The target is a glutaredoxin from Micrococcaceae, a member of a family of small thiol-disulfide redox proteins. Its site spans a helical face, neighbouring strands and a loop, and the binder is a nanobody.

Target sequence: MALEVTVHTKDACGECVKTKNALNLRQVPHQTIHVADDQVEKIEQLRDIAEQMGVGATMPFVQVIDTTTGEAEQWFGHRPDKIVEHITTKRSRKQS

Starting nanobody sequence: EVQLVESGGGLVQAGGSLRLSCVASGISGGLLYMAWYRQPPGNERDWVATIVSFVTSSADSVKGRFTVSRDNAKNTLYLQMNSLEPEDTATYYCWDMRRKIWGQGTLVTVSS

All structures and outcomes here are computed predictions of the interface, not measurements. Residues are numbered sequentially along each chain rather than by an antibody scheme, and every change is in the binder. The starting design is the first lead.

Trial 1 makes p.Gly29Glu, p.Leu32Val and p.Tyr33Trp in CDR1. Gly29 grazes target Gln52, Leu32 rests on it, and Tyr33 covers target Ala72, Glu73 and Gln74. Compared with the current lead, the variant shows a predicted loss of affinity. Glu29 stays peripheral, Val32 makes only faint contact, and Trp33 keeps only target Gln74, so reduced packing may be responsible.

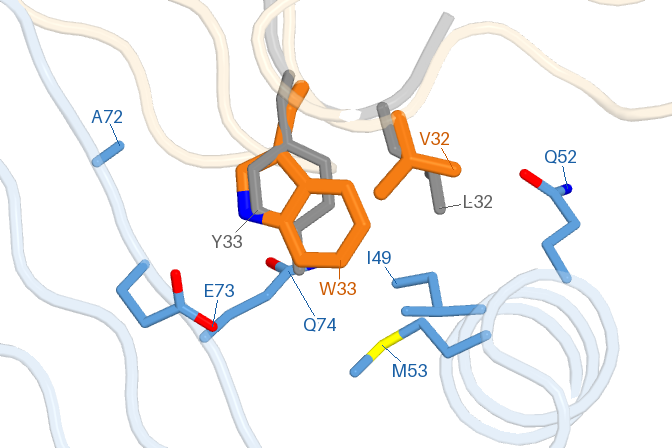
Changes p.Tyr33Trp and p.Leu32Val near target Gln52 and Gln74, with old side chains gray, new ones orange and target residues blue. Each close-up shows one of several predicted models, with close polar atoms joined by dashes; the description keeps to bonds found in a majority of the models.

Trial 2 pairs p.Ser53Asn in CDR2 with p.Arg98Tyr in CDR3. Ser53 lies against target Ile49 and hydrogen-bonds to Gln74, while Arg98 skims target Gln52 and Met53. The variant is modelled to perform worse than the current lead. Tyr98 gains a hydrogen bond to the target's Gln52 backbone, but Asn53 loses the serine's bond and binder Leu32 and Val52 lose packing, which probably outweighs the gain.

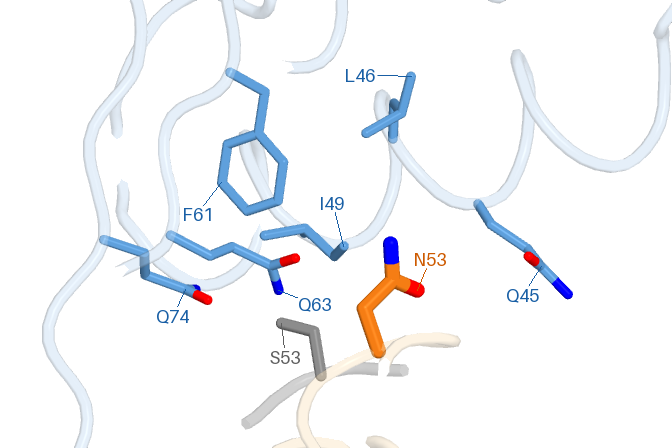
Change p.Ser53Asn beside target Ile49 and Gln74.

Trial 3 combines p.Gly29Phe, p.Val55Phe and p.Met97His. Gly29 grazes target Gln52, Val55 in CDR2 meets target Gln63, and Met97 in CDR3 lies on target Glu71 and Ala72. With these changes, the current lead is expected to remain the better binder. Phe55 adds target Ile65, but neither Phe29 nor His97 holds a contact. Losing the methionine's packing may contribute.

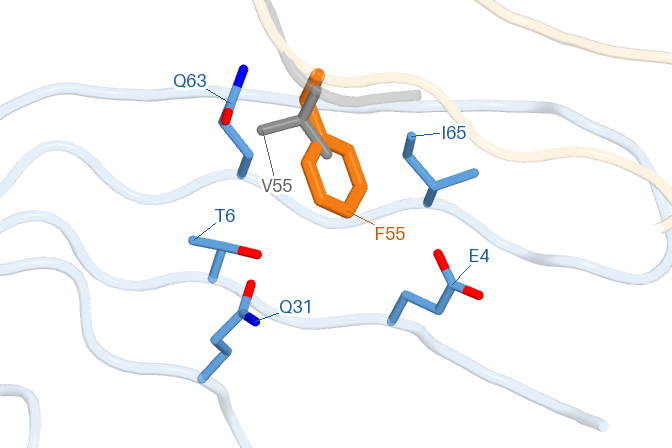
Change p.Val55Phe near target Gln63 and Ile65.

Trial 4 considers p.Tyr33Thr and p.Phe54Leu. Tyr33 covers target Ala72 to Gln74, and Phe54 in CDR2 sits among target His8, Lys42, Leu46, Ile49 and Phe61. Relative to the current lead, predicted affinity is raised, and both changes are carried forward. Thr33 only brushes target Gln74, while Leu54 trades target Lys42 for Gln45. Leucine may fit this largely hydrophobic pocket better, although the trial does not separate the changes.

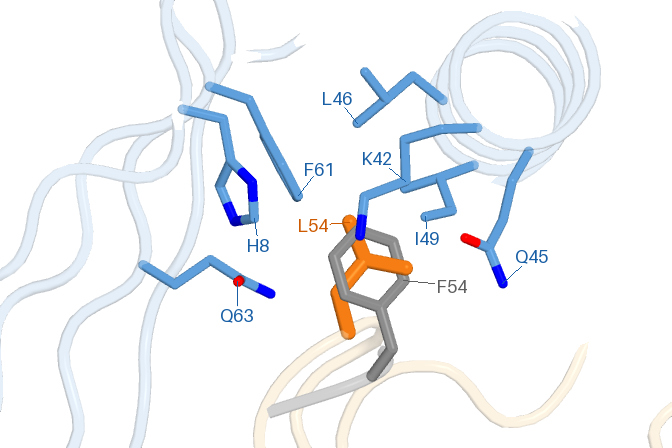
Change p.Phe54Leu among target His8, Ile49 and Phe61.

Trial 5 makes p.Thr56Lys, at a CDR2 position in faint contact with target Glu4 and Ile65. The variant's modelled binding outperforms the current lead, and Lys56 is kept. Its contacts are equally faint and do not explain the gain, though longer-range attraction to the acidic target Glu4 is possible.

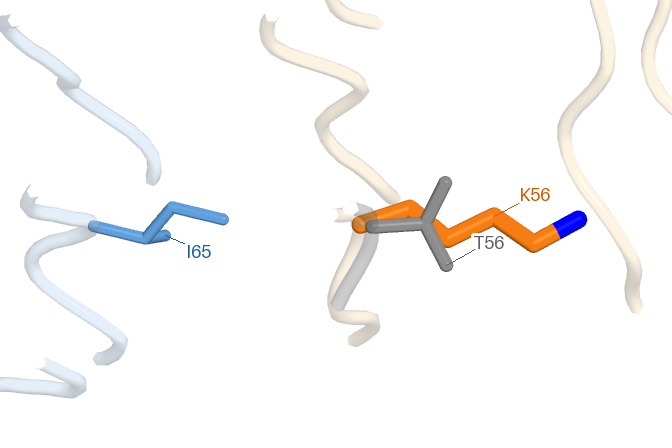
Change p.Thr56Lys near target Ile65.

Trial 6 introduces p.Thr33Asp, p.Val52Gly and p.Arg98Lys. Thr33 and Arg98 brush target Gln74 and Gln52, respectively. Val52 in CDR2 contacts target Ile65, Ala72 and Gln74, and its backbone hydrogen-bonds to Gln63. Compared with the current lead, computed affinity falls. Asp33 reaches target Ala72 and Lys98 bonds to the target's Gln52 backbone, but Gly52 gives up the valine's packing and bond. Glycine may also loosen the loop.

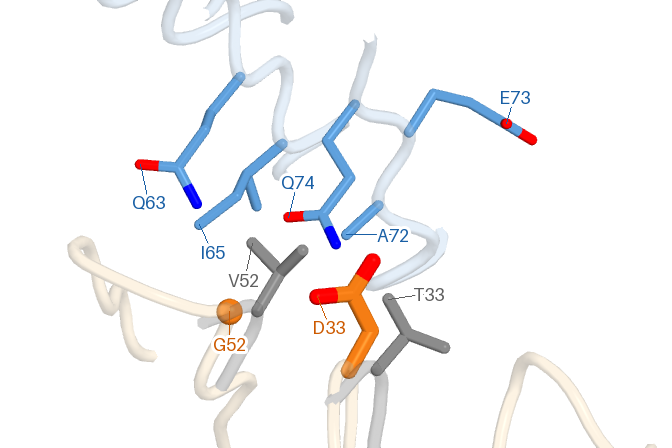
Changes p.Val52Gly and p.Thr33Asp near target Gln63, Ala72 and Gln74.

Trial 7 tests p.Gly29Leu, p.Leu54Lys and p.Val55Ala. Gly29 lies near target Gln52, Leu54 occupies the pocket of target His8, Gln45, Ile49 and Phe61, and Val55 covers target Thr6, Gln63 and Ile65. The variant is predicted to perform far worse than the current lead. It cannot be placed reliably on the target, so its contacts are unknown. Burying a charge while trimming the adjacent hydrophobic side chain is a plausible cause.

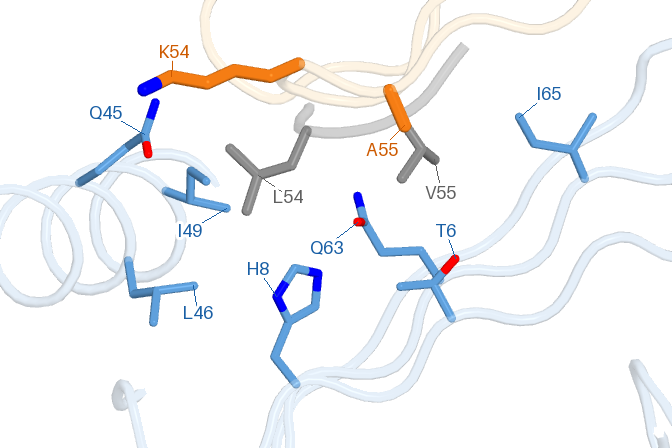
Changes p.Leu54Lys and p.Val55Ala, laid onto the earlier design's pose, near target His8, Ile49 and Ile65.

Trial 8 makes p.Leu31Ala and p.Ser53Ile. Leu31 in CDR1 skims target Gln52, and Ser53 engages target Ile49 and Gln74. If both are made, the current lead is expected to be the better binder by far. Ala31 has no lasting contact. Ile53 packs more widely and bonds through its backbone to target Gln63, but lacks the hydroxyl that engaged target Gln74. Binder Val52 also loses its backbone bond, suggesting that the added bulk shifts the loop.

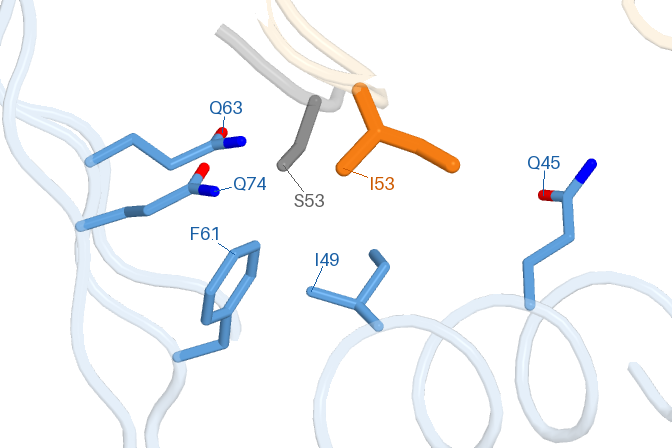
Change p.Ser53Ile among target Gln45, Ile49 and Phe61.

Trial 9 considers p.Gly29Ser, where glycine grazes target Gln52. Predicted affinity is neither clearly raised nor lowered, and the current lead stays. Ser29 remains marginal, and a new backbone hydrogen bond from binder Gly30 to target Gln52 brings no evident benefit.

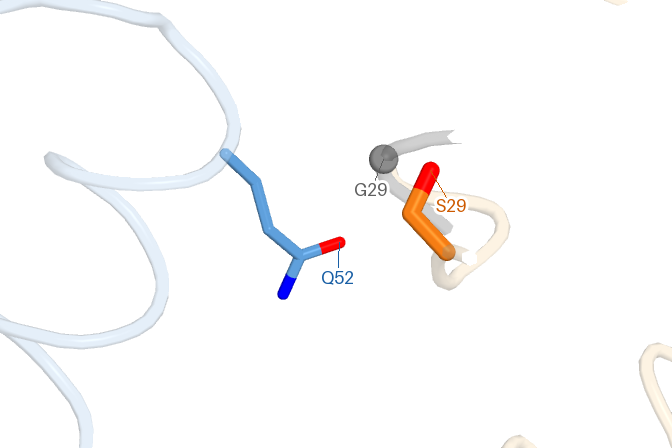
Change p.Gly29Ser near target Gln52, with the old binder laid onto the new pose.

Trial 10 pairs p.Ser57Arg with p.Arg98Asp. Ser57 in CDR2 hydrogen-bonds to target Glu4 and rests on Ile65, while Arg98 brushes target Gln52. Modelled binding falls far short of the current lead. Arg57 forms a salt bridge with target Glu4, but Asp98 holds no contact and binder Leu54 loses target His8 and Phe61. The salt bridge may come at the cost of seating in the pocket.

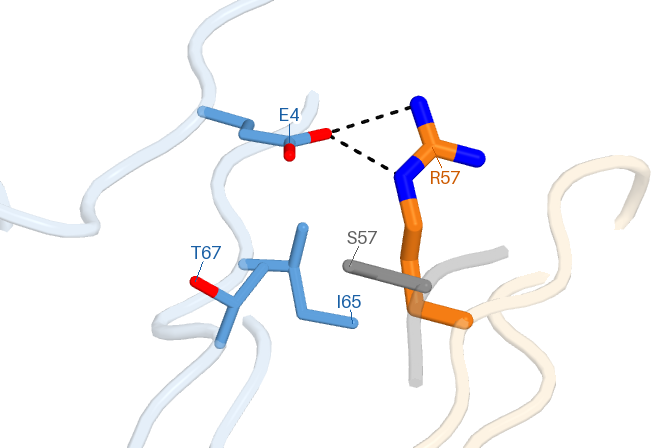
Change p.Ser57Arg beside target Glu4 and Ile65.

Trial 11 combines p.Thr33Lys, p.Leu54Ile and p.Arg98Asp. Thr33 and Arg98 lightly touch target Gln74 and Gln52, and Leu54 fills the pocket. Compared with the current lead, predicted affinity is essentially unchanged, and nothing is kept. Lys33 forms a salt bridge with target Glu73, Ile54 retains the pocket contacts, and Asp98 is again unengaged. Its apparent tolerance here points to Arg57 as the likelier liability in trial 10.

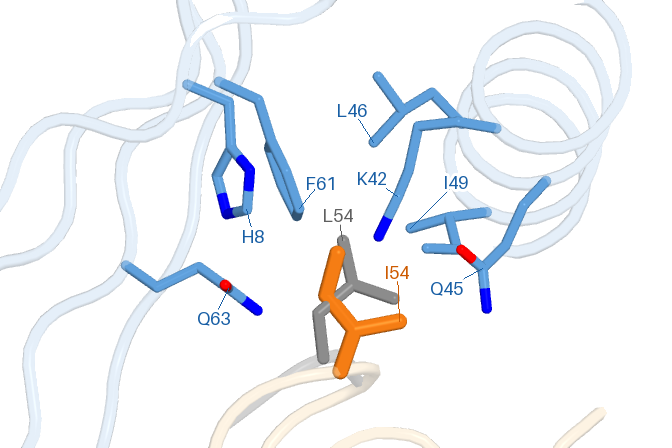
Change p.Leu54Ile among target His8, Gln45, Ile49 and Phe61.

Trial 12 makes p.Leu32Lys alone, where leucine rests on target Gln52. The variant is predicted to perform far worse than the current lead. Lys32 keeps that contact, and binder Leu54 loses target Gln45. These small differences hardly explain the drop, but a charge may be poorly accommodated near the target's nonpolar Ile49 and Met53.

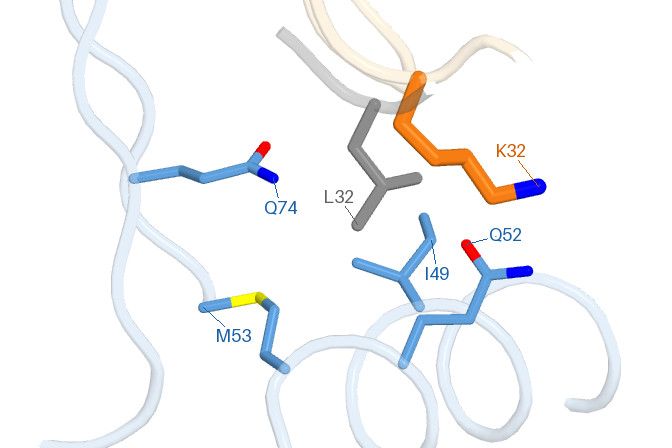
Change p.Leu32Lys near target Ile49, Gln52 and Met53.

Trial 13 applies p.Leu54Phe to the leucine contacting target His8, Gln45, Ile49 and Phe61. With this reversal, the current lead is expected to remain the better binder. Phe54 additionally reaches target Lys42 and Leu46, so broader contact does not ensure improvement. The single change isolates a preference for leucine, perhaps because the rigid ring fits less comfortably.

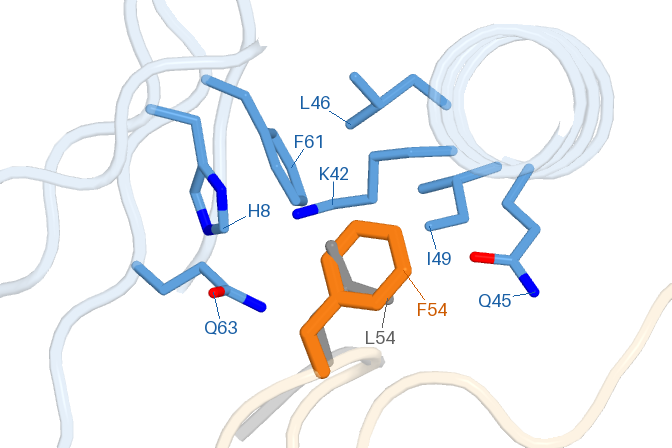
Change p.Leu54Phe among target His8, Lys42, Leu46 and Phe61.

Trial 14 considers p.Leu32His and p.Val55Leu. Leu32 meets target Gln52, and Val55 covers target Thr6, Gln63 and Ile65. Relative to the current lead, computed affinity is sharply lowered. Both new residues keep those partners, but binder Leu54 loses target Phe61. Polarity at position 32 or crowding at 55 could be responsible.

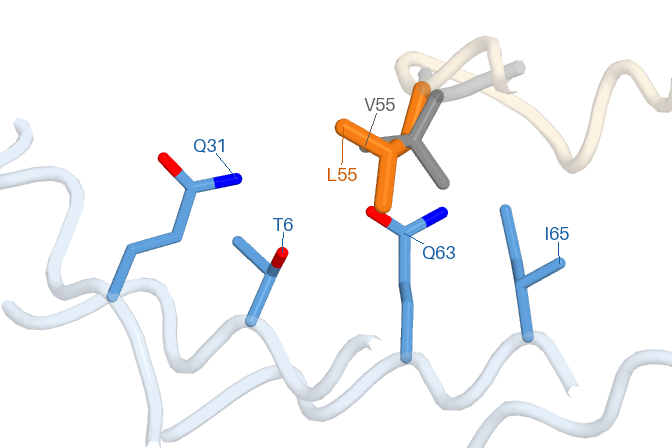
Change p.Val55Leu beside target Thr6, Gln63 and Ile65.

Trial 15 introduces p.Thr50Lys and p.Ser53Pro in CDR2. Thr50 touches target Ile65 and hydrogen-bonds to the Gly70 backbone, while Ser53 engages target Ile49 and Gln74. Predicted binding greatly underperforms the current lead. No dependable model of the complex emerges. Both hydroxyls are removed and proline restricts the backbone, either of which might disrupt the interface.

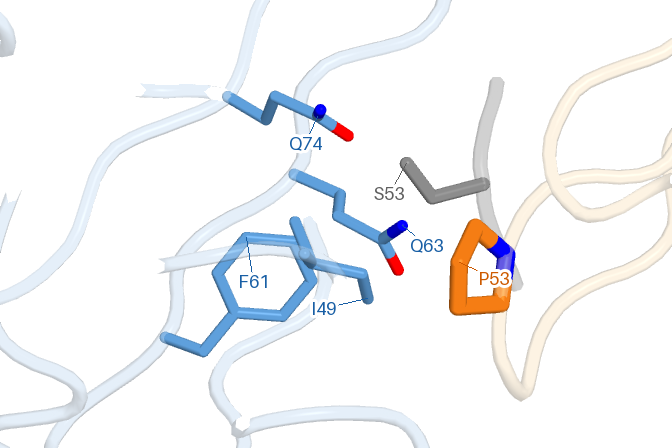
Change p.Ser53Pro near target Ile49 and Gln74.

Trial 16 pairs p.Ser57Asp with p.Arg98Tyr. Ser57 engages target Glu4 and Ile65, and Arg98 skims target Gln52. Compared with the current lead, the binder shows a modelled loss of affinity. Tyr98 finds no stable partner, and Asp57 puts a negative charge beside target Glu4, probably exchanging a hydrogen bond for repulsion.

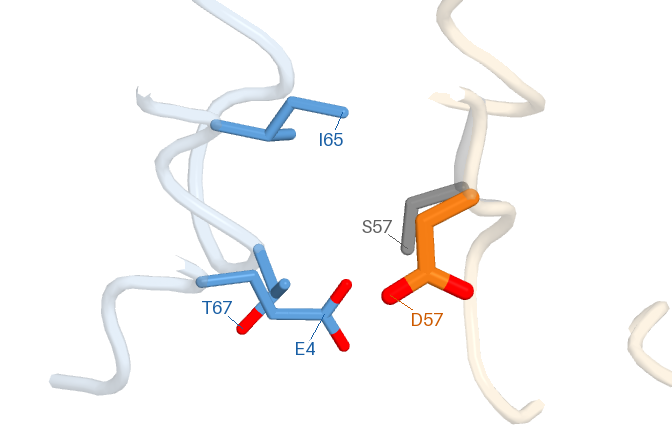
Change p.Ser57Asp beside target Glu4 and Ile65.

Trial 17 combines p.Gly29Ser, p.Thr33Leu and p.Val52Ala. Gly29 and Thr33 graze target Gln52 and Gln74, while Val52 engages target Gln63, Ile65, Ala72 and Gln74. The variant is predicted to perform better than the current lead, and all three changes are kept. Ser29 and Ala52 make little or no contact, but Leu33 lies against target Ala72 and Gln74. Binder Leu32 gains target Met53, and binder Ser53 gains target Phe61 and a backbone hydrogen bond to Gln74. A larger residue at 33 and a smaller one at 52 may together let the loops settle more closely.

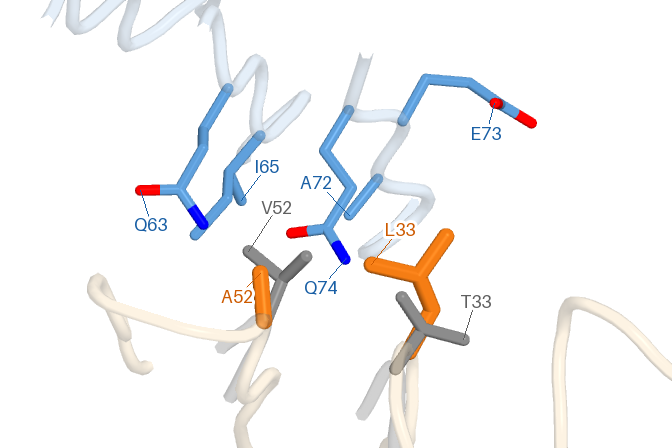
Changes p.Val52Ala and p.Thr33Leu near target Gln63, Ala72 and Gln74.

Trial 18 makes p.Leu33Ala, p.Ala52Val and p.Leu54Ile. Leu33 covers target Ala72 and Gln74, Ala52 brushes target Gln63 and Gln74, and Leu54 fills the pocket. With these changes, the current lead is expected to be much the better binder. Val52 recovers its earlier contacts, but Ala33 disengages, Ile54 loses target Ile49 and Phe61, and binder Ser53 loses its backbone bond. Since Ile54 appeared tolerable in trial 11, the combination is probably at fault.

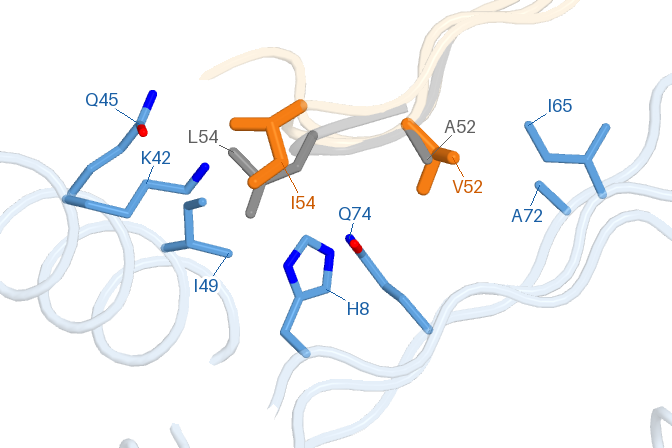
Changes p.Leu54Ile and p.Ala52Val near target His8, Ile49 and Ile65.

Trial 19 considers p.Leu54Ala and p.Val55Thr, altering the pocket leucine and the valine on target Thr6, Gln63 and Ile65. Relative to the current lead, predicted affinity is lowered. Thr55 gains a backbone hydrogen bond to target Gln63 but loses target Thr6. Ala54 scarcely reaches the pocket walls, likely leaving the space underfilled.

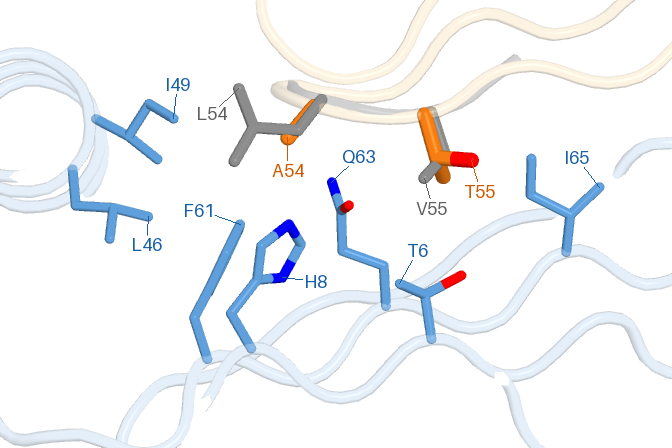
Changes p.Leu54Ala and p.Val55Thr near target His8, Phe61 and Gln63.

The best design is that of trial 17, which is predicted to bind far better than the start and has a confidently modelled interface. Relative to the start, it carries p.Gly29Ser, p.Tyr33Leu, p.Val52Ala, p.Phe54Leu and p.Thr56Lys.

Final nanobody sequence: EVQLVESGGGLVQAGGSLRLSCVASGISSGLLLMAWYRQPPGNERDWVATIASLVKSSADSVKGRFTVSRDNAKNTLYLQMNSLEPEDTATYYCWDMRRKIWGQGTLVTVSS

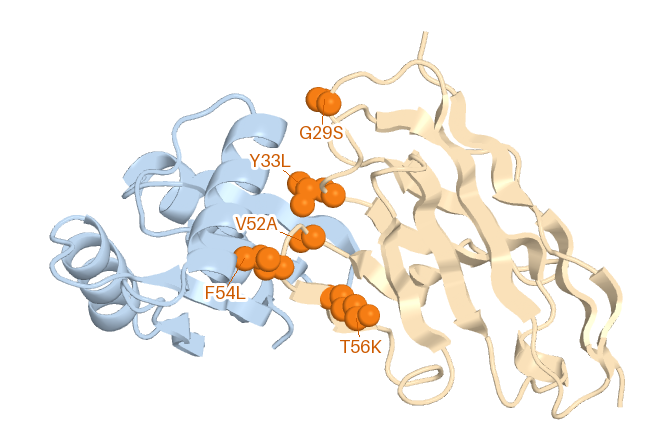
The whole final complex, with the target pale blue, the binder pale orange and side chains that differ from the start as orange spheres.

The predictions favor an interface centred on CDR2. Binder position 54 suits a medium aliphatic side chain, with leucine filling the pocket of target His8, Gln45, Ile49 and Phe61, and Val55 covers the adjacent strands. Small hydroxyl side chains at 53 and 57 supply hydrogen bonds to target Gln74 and Glu4, and lysine is preferred to threonine at 56 despite little contact. In CDR1, the models favor Leu32 against target Gln52 and Met53, and Leu33, in company with Ala52, against target Ala72 and Gln74. Binder Tyr37, Trp47, Thr50 and Met97 complete the interface around the target's Ile65 to Ala72 stretch, though none is tested alone.

The predictions disfavor lysine at 32 and phenylalanine at 54. Less directly, combined changes argue against lysine or alanine at 54, glycine at 52, bulk or proline at 53, larger residues at 55, and either charge at 57. Overall, they favor keeping CDR2 well seated over adding an individual salt bridge or a larger side chain.